Mutations in a nanobody against an Actinomycetes universal stress protein

The nanobody covers a helix, the loop that follows it and a neighbouring strand on its target, a protein of the universal stress protein family from Actinomycetes. Alanines, a leucine and a glycine give the helix a fairly flat, nonpolar face with glutamates at its edges, and the loop is rich in prolines and acidic residues. Every structure and every effect on binding described here is a computed estimate, presumably a reasonable one, and none is a measurement.

Target sequence: MPTPALPDLLTDALVVAVDDSKPAREALRFARQLAAGLGRPLAVVSVWNYVNSPQPAGSKDTAPSEAAWQAEAEGRLAALLAEEAPEPDDEEPAEQPVGQEPVELQPVVLHGNTTPVLLEVSRRAAHLVIGSRGRGGFAGMLLGSTSDSMVRHAACPVTVVRTPATVGSTG

Starting nanobody sequence: QVQLVESGGGLVQAEGSLRLSCLVSGDIKNLIAMGWYRQAPGKQREFVARIINGGPIEYADSVRGRFTISKDNSKKTLYLQMGSLQPEDTAVYYCRLYGSRTYWGQGTQVTVSS

Structure prediction before any mutation:
């Protein structure tokens, strides 16, 4: 079956793929720094499916519509982005340009299996940033199944952001 | 073009109440959250409360139970109801809309006297 067409904004985009994990949050923070340094917008992609994603609230006697699933996923991405919003600096607001952010964010919520969808995104994007899944178990960093697939098969440059070791996490 | 105008600030005695309003003009692209921040002189701007689009309402621990954030979409207005005000709540209060870009209002002064 052909997948639905991807949004045009992903063409030649700087993309970060996120879920609600710590590695994804680190990847998002890195991608914001990269986007800021390049002076480019950042497309923030999350992927949902009927199997692994939270079901929309309020469904009673019928299966939720795809639109309801999409809206739930959009809310989860908004929550992630709000939690990860850059802290305002300590300068007065009048010194910042009104209505501007160093990085323009473009949230994108896609439906499908994560790895196939992200491979499809990689055929359109200029650069894909993802988190790693491994925190260790041996000396090297282990890649999760999605990041391993992207390293092996993505059609665009891929940056895998490693989660830093937990040093100094308590004051 | 998006513009935010705060109002409702002023001088109030400790234990008093104020309601701040933020009138939004224009359309926000890809709205993520709308909320309130505050800044006392010489201090960093700090989070107070926000409404996540399609998600929960969140409060800073220092205001939880005393402040209530709400919105009226028909009036394009964000509110902050502030109760049990204390001198440490004295600050300039800013509304913020976070979407594809971030927008800030010019701020409204709240002063709580003992």
């Amino acid at each position: 079956m052909p997948t639905p067409a991807l949004p045009d904004l992903l063409t030649d985009a700087l993309v970060v793929a996120v879920d609600d994990s710590k590695p994804a949050r680190e990847a998002l923070r890195f991608a914001r720094q990269l986007a800021a340094g390049l002076g480019r917008p950042l497309a923030v992609v999350s992927v949902w499916n009927y199997v692994n994603s939270p079901q929309p609230a309020g469904s009673k006697d019928t299966a939720p519509s795809e639109a309801a699933w999409q809206a739930e996923a959009e809310g989860r991405l908004a929550a992630l982005l709000a939690e990860e919003a850059p802290e305002p600096d300590d300068e007065e607001p009048a010194e910042q340009p009104v209505g501007q952010e160093p990085v323009e964010l473009q949230p994108v919520v896609l439906h499908g299996n994560t790895t196939p969808v992200l491979l499809e995104v990689s055929r359109r994007a200029a650069h894909l940033v993802i988190g790693s899944r491994g925190r260790g178990g041996f000396a090297g960093m282990l890649l999760g199944s999605t990041s391993d697939s992207m390293v092996r098969h993505a059609a665009c440059p891929v940056t895998v952001v490693r989660t830093p070791a937990t040093v100094g996490s308590t004051g | 073009q998006v513009q935010l105008v705060e109002s409702g600030g002023g001088l109030v005695q400790a234990e008093g109440s104020l309601r701040l309003s933020c009138l939004v003009s224009g359309d926000i692209k890809n709205l993520i959250a709308m909320g309130w921040y505050r800044q006392a002189p010489g201090k960093q701007r700090e989070f107070v409360a926000r409404i996540i689009n399609g998600g929960p309402i969140e409060y800073a621990d220092s205001v939880r139970g005393r402040f209530t954030i709400s919105k009226d979409n028909s009036k394009k207005t964000l509110y902050l109801q502030m109760g049990s005000l204390q001198p440490e709540d004295t600050a300039v209060y800013y509304c913020r809309l976070y979407g594809s870009r971030t927008y800030w209002g010019q701020g409204t002064q709240v002063t709580v006297s003992s």

Residues are numbered sequentially along each chain, with no antibody numbering scheme. Each mutant is made from the baseline, the best design so far, and compared with it. All mutations are in the binder.

The Asn53→Tyr mutant looks like a worse binder than the baseline in the prediction. Asn53, in CDR2, only grazes Gly75 and Ala78 on the target helix. With tyrosine there, the binder has no reliable placement on the target, and the slight original contacts do not explain why.

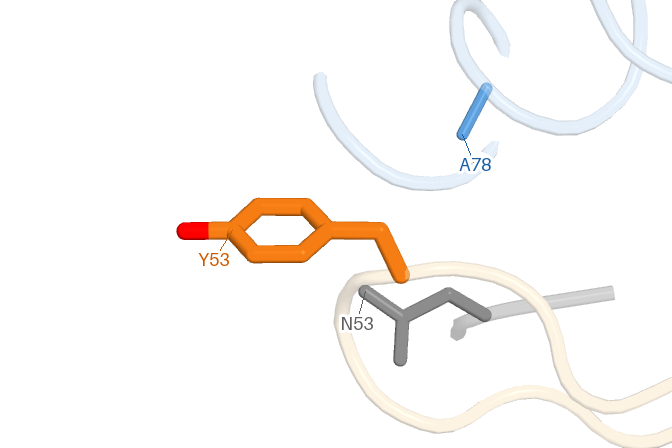
Asn53→Tyr beside target Ala78, with the old side chain in gray, the new one in orange and target residues in blue, as in all the close-ups. Only one of the repeated predictions is pictured each time, with dashes for its possible hydrogen bonds; some don't hold up in repeat predictions, and the text doesn't count them.

For Ser100→Trp, the takeaway is that predicted binding deteriorates sharply. Ser100, in CDR3, lies against target Glu104 and hydrogen bonds to the backbone of target Leu105, both backbone to backbone and through its side chain. The mutant finds no dependable binding position. Tryptophan removes the hydroxyl and probably crowds a spot where the two chains must come close.

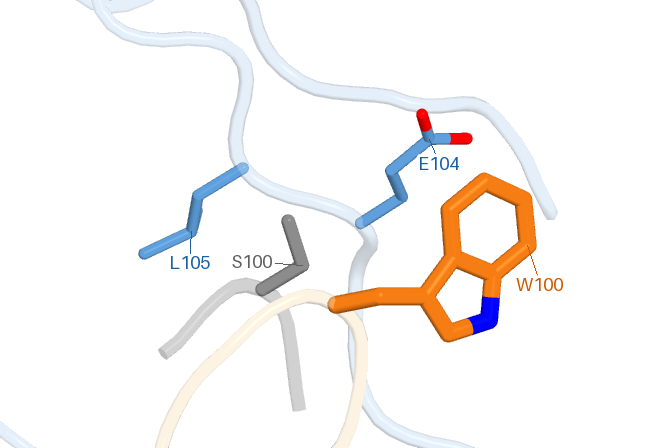
Ser100→Trp with target Glu104 and Leu105.

After Ser100→Thr, modelled binding drops far below the baseline. The serine's hydrogen bonds to target Leu105 give way to an uncertain arrangement of the two proteins. Threonine keeps a hydroxyl and adds just a methyl group, which suggests that even a small branch next to the backbone is too much here.

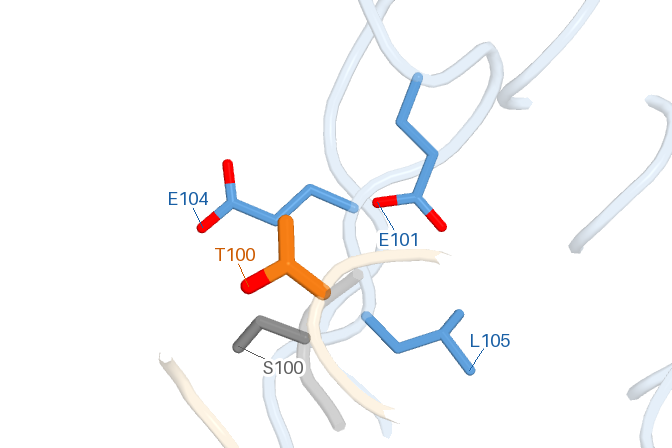
Ser100→Thr with target Glu101, Glu104 and Leu105.

With Asn53→Leu, the binder is expected to hold the target much more loosely than the baseline does. Leucine is close to asparagine in size but nonpolar, and the complex is no longer well defined. As the asparagine merely brushes target Gly75 and Ala78, no lost contact accounts for so large an effect.

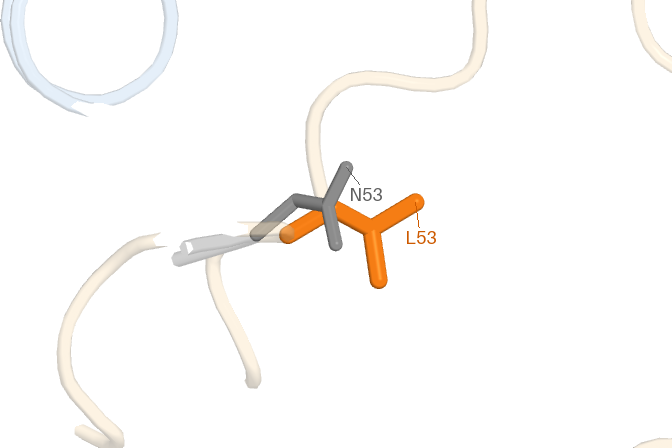
Asn53→Leu, with no target residue near enough to be drawn.

Following Gly54→His, the computed complex is more stable. Gly54, in CDR2, has no side chain and hardly reaches target Gly75, whereas histidine rests against target Glu74. Binder Ile52 loses its contact with target Ala82, but the added surface apparently outweighs that, and a polar ring is a plausible partner for a glutamate. His54 is carried forward in the new baseline.

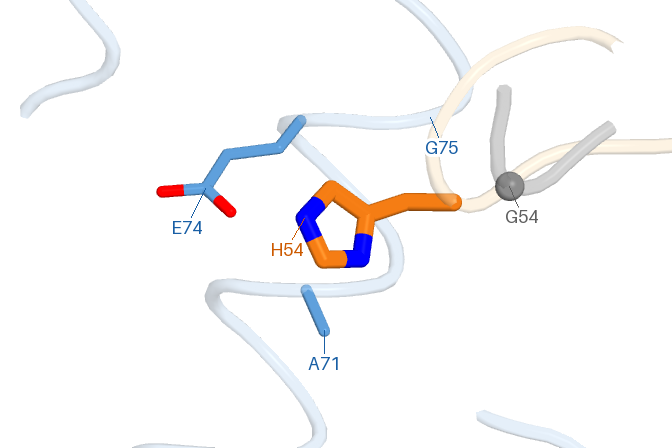
Gly54→His with target Ala71, Glu74 and Gly75.

Ser100→Trp, now made alongside His54, looks like a far worse binder than the baseline in the model. The serine still bonds to the backbone of target Leu105, and replacing it again leaves the binder without a settled position. The extra CDR2 contact does not seem to compensate for disturbing CDR3.

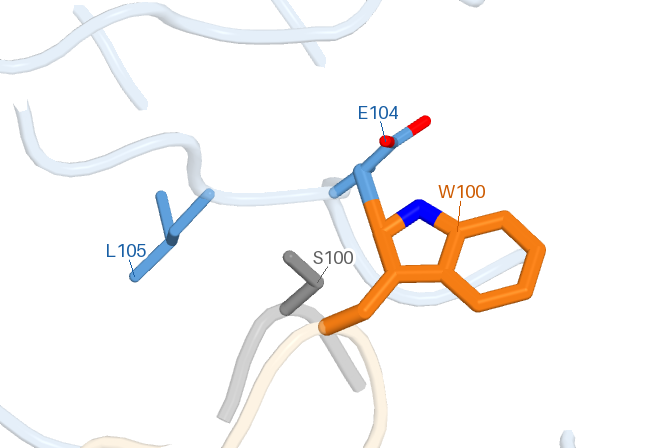
Ser100→Trp in the His54 design, with target Glu104 and Leu105.

The predicted result of Tyr98→Val is that binding deteriorates severely. Tyr98, in CDR3, lies across target Leu81, Ala82, Ala85 and Leu105 and hydrogen bonds to target Arg32. Valine keeps only a faint contact with Ala85, and a new hydrogen bond from binder Arg96 to the backbone of target Pro86 does not make up the loss. Valine is probably too short to cover this nonpolar patch.

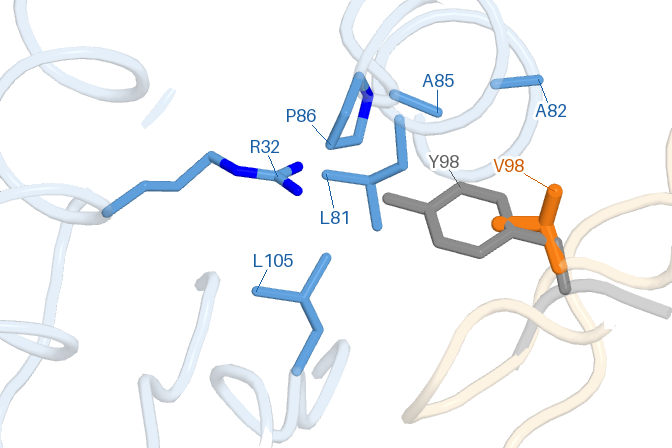
Tyr98→Val with target Arg32, Leu81, Ala82, Ala85, Pro86 and Leu105.

Per the model, Gly55→Lys moves binding steeply downward. Gly55, in CDR2, sits just within reach of target Gly75, and the lysine mutant cannot be placed with any certainty. A positive charge might seem to suit an acidic target, but this position may lack room for a side chain, or may need a backbone shape that glycine adopts most easily.

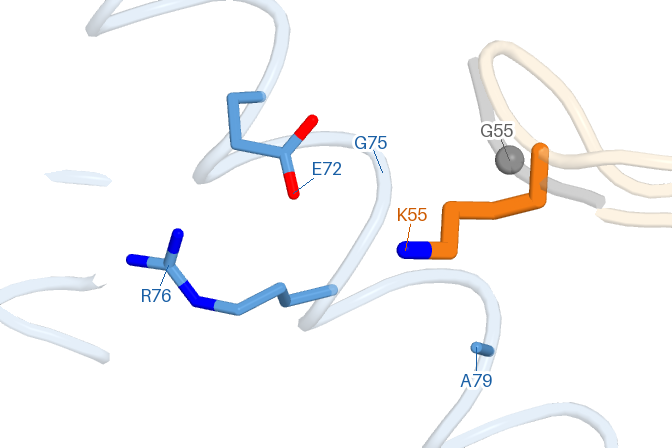
Gly55→Lys with target Glu72, Gly75, Arg76 and Ala79.

After Arg101→Lys, the binder is predicted to grip the target about as tightly as the baseline does. Binder Arg101, in CDR3, forms a salt bridge with target Glu104 in the starting design, but in this baseline it only skims target Glu101. Lysine keeps the charge and has no consistent partner, so little appears to be lost. The baseline retains arginine.

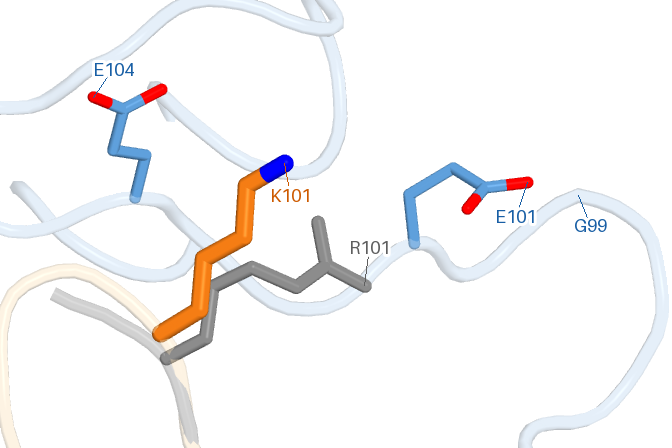
Binder Arg101→Lys with target Gly99, Glu101 and Glu104.

His54→Phe makes the modelled complex less stable. Phenylalanine keeps the contact with target Glu74 and adds one with Ala71, so touching more of the helix is not enough. The likely difference is polarity, since histidine can hydrogen bond to a carboxylate and phenylalanine cannot.

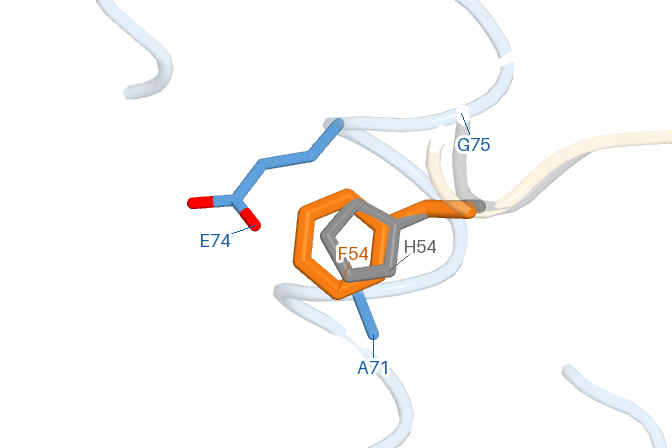
His54→Phe with target Ala71, Glu74 and Gly75.

The Asn30→Leu mutant comes out of the prediction as a far worse binder than the baseline. Asn30, in CDR1, rests on Pro107 of the target strand, and with leucine the binding arrangement becomes unclear. A nonpolar side chain should suit proline, so the contact does not explain the result. The asparagine may help to shape its own loop.

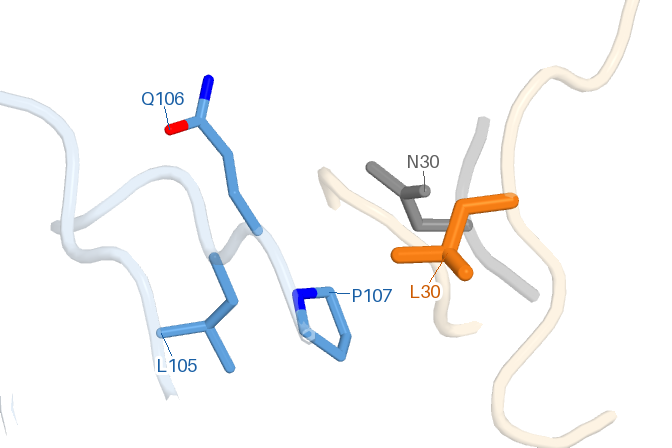
Asn30→Leu with target Leu105, Gln106 and Pro107.

With Gly55→Thr, the upshot is a large fall in expected binding. In place of the glycine's light touch on target Gly75, there is no well-defined complex. Threonine is small and uncharged yet fares as lysine does, which points to a need for glycine itself.

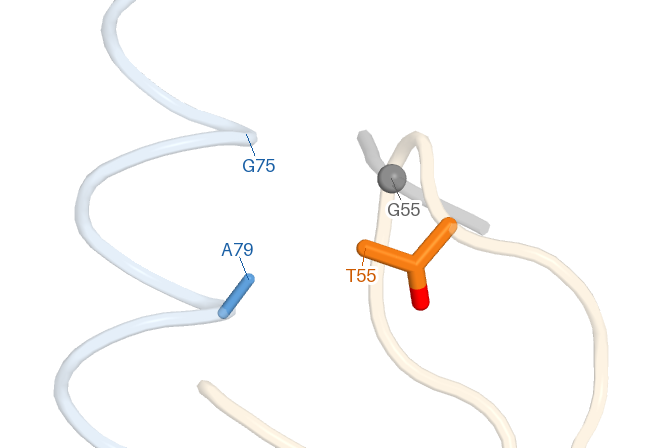
Gly55→Thr with target Gly75 and Ala79.

Computed binding after Ile52→Phe moves well below the baseline. Ile52, in CDR2, fits against target Ala78 and Ala79, while the mutant has no trustworthy placement. Both side chains are hydrophobic, so shape is the likelier cause: a broad, rigid ring may hold the binder off the flat helix face.

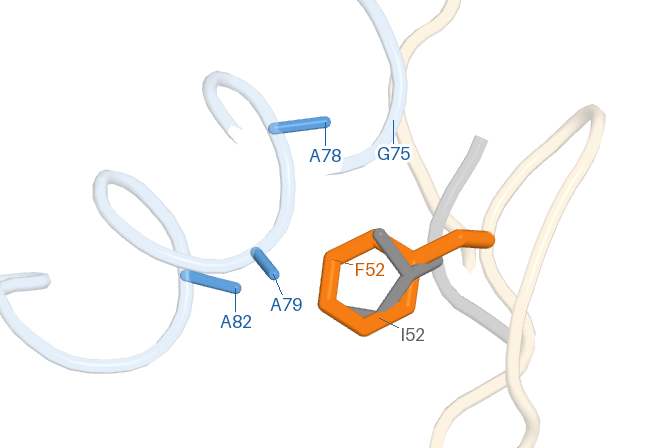
Ile52→Phe, laid onto the earlier design's pose, with target Gly75, Ala78, Ala79 and Ala82.

After Ile32→Val, the binder's predicted hold on the target is about as tight as the baseline's. Binder Ile32, in CDR1, contacts target Ala78, Leu81 and Ala82, and valine reaches the same residues. The extra carbon of isoleucine seems dispensable, but removing it brings no gain, so Ile32 stays.

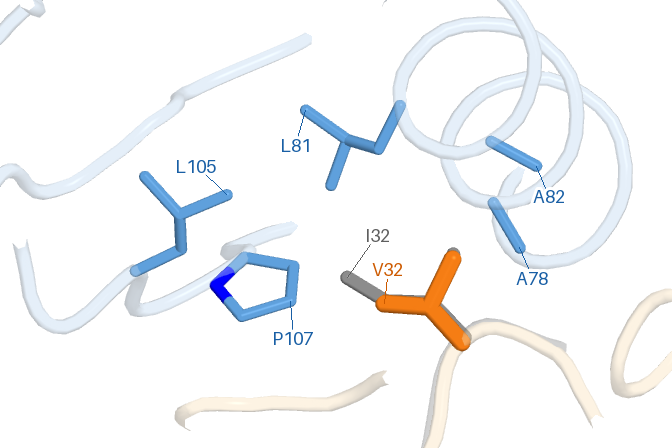
Binder Ile32→Val with target Ala78, Leu81, Ala82, Leu105 and Pro107.

Following Ser100→Tyr, the complex is predicted to be much less stable. Tyrosine has a hydroxyl, but at the far end of a ring, poorly placed to take over the serine's bond to target Leu105. As with tryptophan and threonine, the binder's position is left unresolved, consistent with very little space beside the strand.

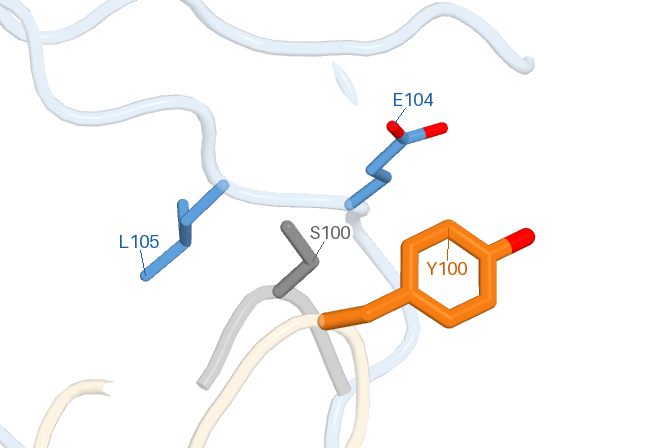
Ser100→Tyr with target Glu104 and Leu105.

In the model, the Tyr98→Met mutant looks like a better binder than the baseline. Methionine keeps the contacts with target Leu81, Ala82 and Ala85, while giving up those with Leu105 and Arg32. Binder Ile32 also loses touch with target Ala82, and binder Ser100 with target Glu104, so the contacts alone do not explain the gain. A flexible nonpolar chain, longer than valine, may settle onto the helix more comfortably than the ring does. Met98 joins His54 in the baseline.

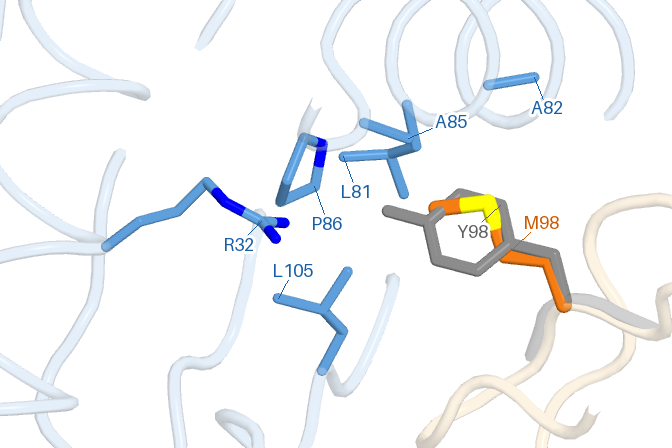
Tyr98→Met with target Arg32, Leu81, Ala82, Ala85, Pro86 and Leu105.

For Asn53→Tyr on this baseline, the takeaway is that predicted binding holds steady. Asparagine and tyrosine both just brush target Glu74, Gly75 and Ala78. The same mutation sets the starting design back, so its effect depends on context; perhaps His54 and Met98 anchor the binder well enough to tolerate it. Asn53 is kept.

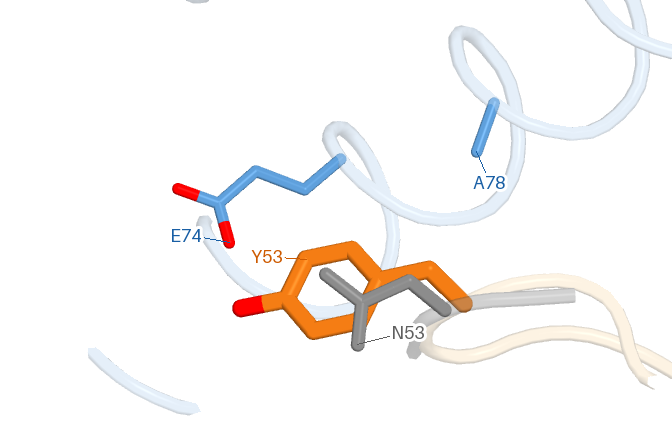
Asn53→Tyr in the His54+Met98 design, with target Glu74 and Ala78.

Met98→Leu moves modelled binding neither up nor down. Leucine still lies against target Ala82 and Ala85 but loses Leu81, while binder Ser100 regains its contact with target Glu104. A medium-sized nonpolar side chain appears to be what matters, more than the sulfur. The baseline keeps methionine.

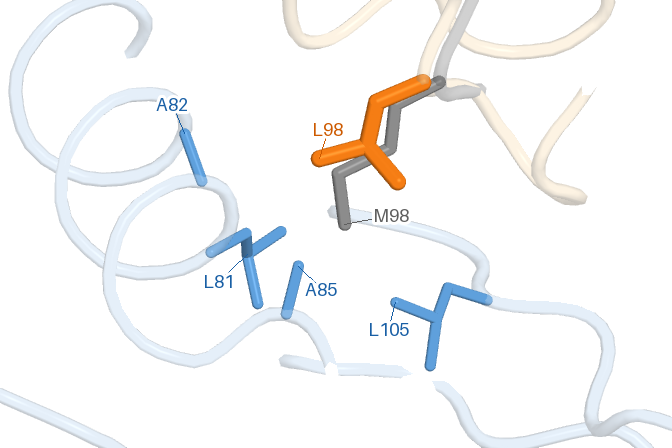
Met98→Leu with target Leu81, Ala82, Ala85 and Leu105.

The best design overall is Gly54→His+Tyr98→Met, which is predicted to bind far better than the starting nanobody and has a confidently modelled interface.

Final sequence: QVQLVESGGGLVQAEGSLRLSCLVSGDIKNLIAMGWYRQAPGKQREFVARIINHGPIEYADSVRGRFTISKDNSKKTLYLQMGSLQPEDTAVYYCRLMGSRTYWGQGTQVTVSS

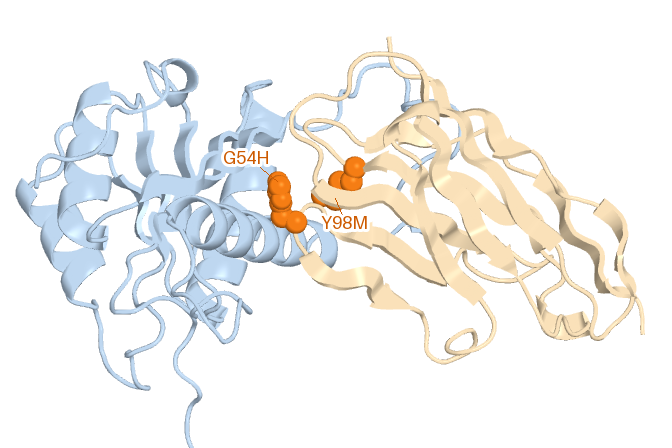
The whole final complex, with the target in pale blue, the binder in pale orange and the side chains that differ from the start as orange spheres.

The predictions favor a binder that covers the target helix from Ala78 to Ala85 with moderately sized nonpolar side chains: isoleucine or valine at binder position 32, isoleucine at 52, and methionine or leucine at 98. Near the other end of the helix they favor histidine at 54, which in the final complex touches target Ala71 and hydrogen bonds to target Glu74. Along the strand they favor Ser100, bonded to the backbone of target Leu105, and Asn30 against target Pro107.

Around this core, binder Lys29 and Arg101 form salt bridges with target Glu104 in the final model, although lysine serves about as well at 101. Framework residues Tyr37, Arg45 and Trp104 of the binder cover target Pro88, and binder Glu58 remains close to the like-charged target Glu83; these positions are untested.

The predictions argue against anything larger than serine at binder position 100, replacing Gly55, phenylalanine at 52 or 54, leucine at 30 or 53, and a side chain as short as valine at 98. Tyrosine at 53 is at best neutral. On this flat surface, they favor a close fit over added bulk.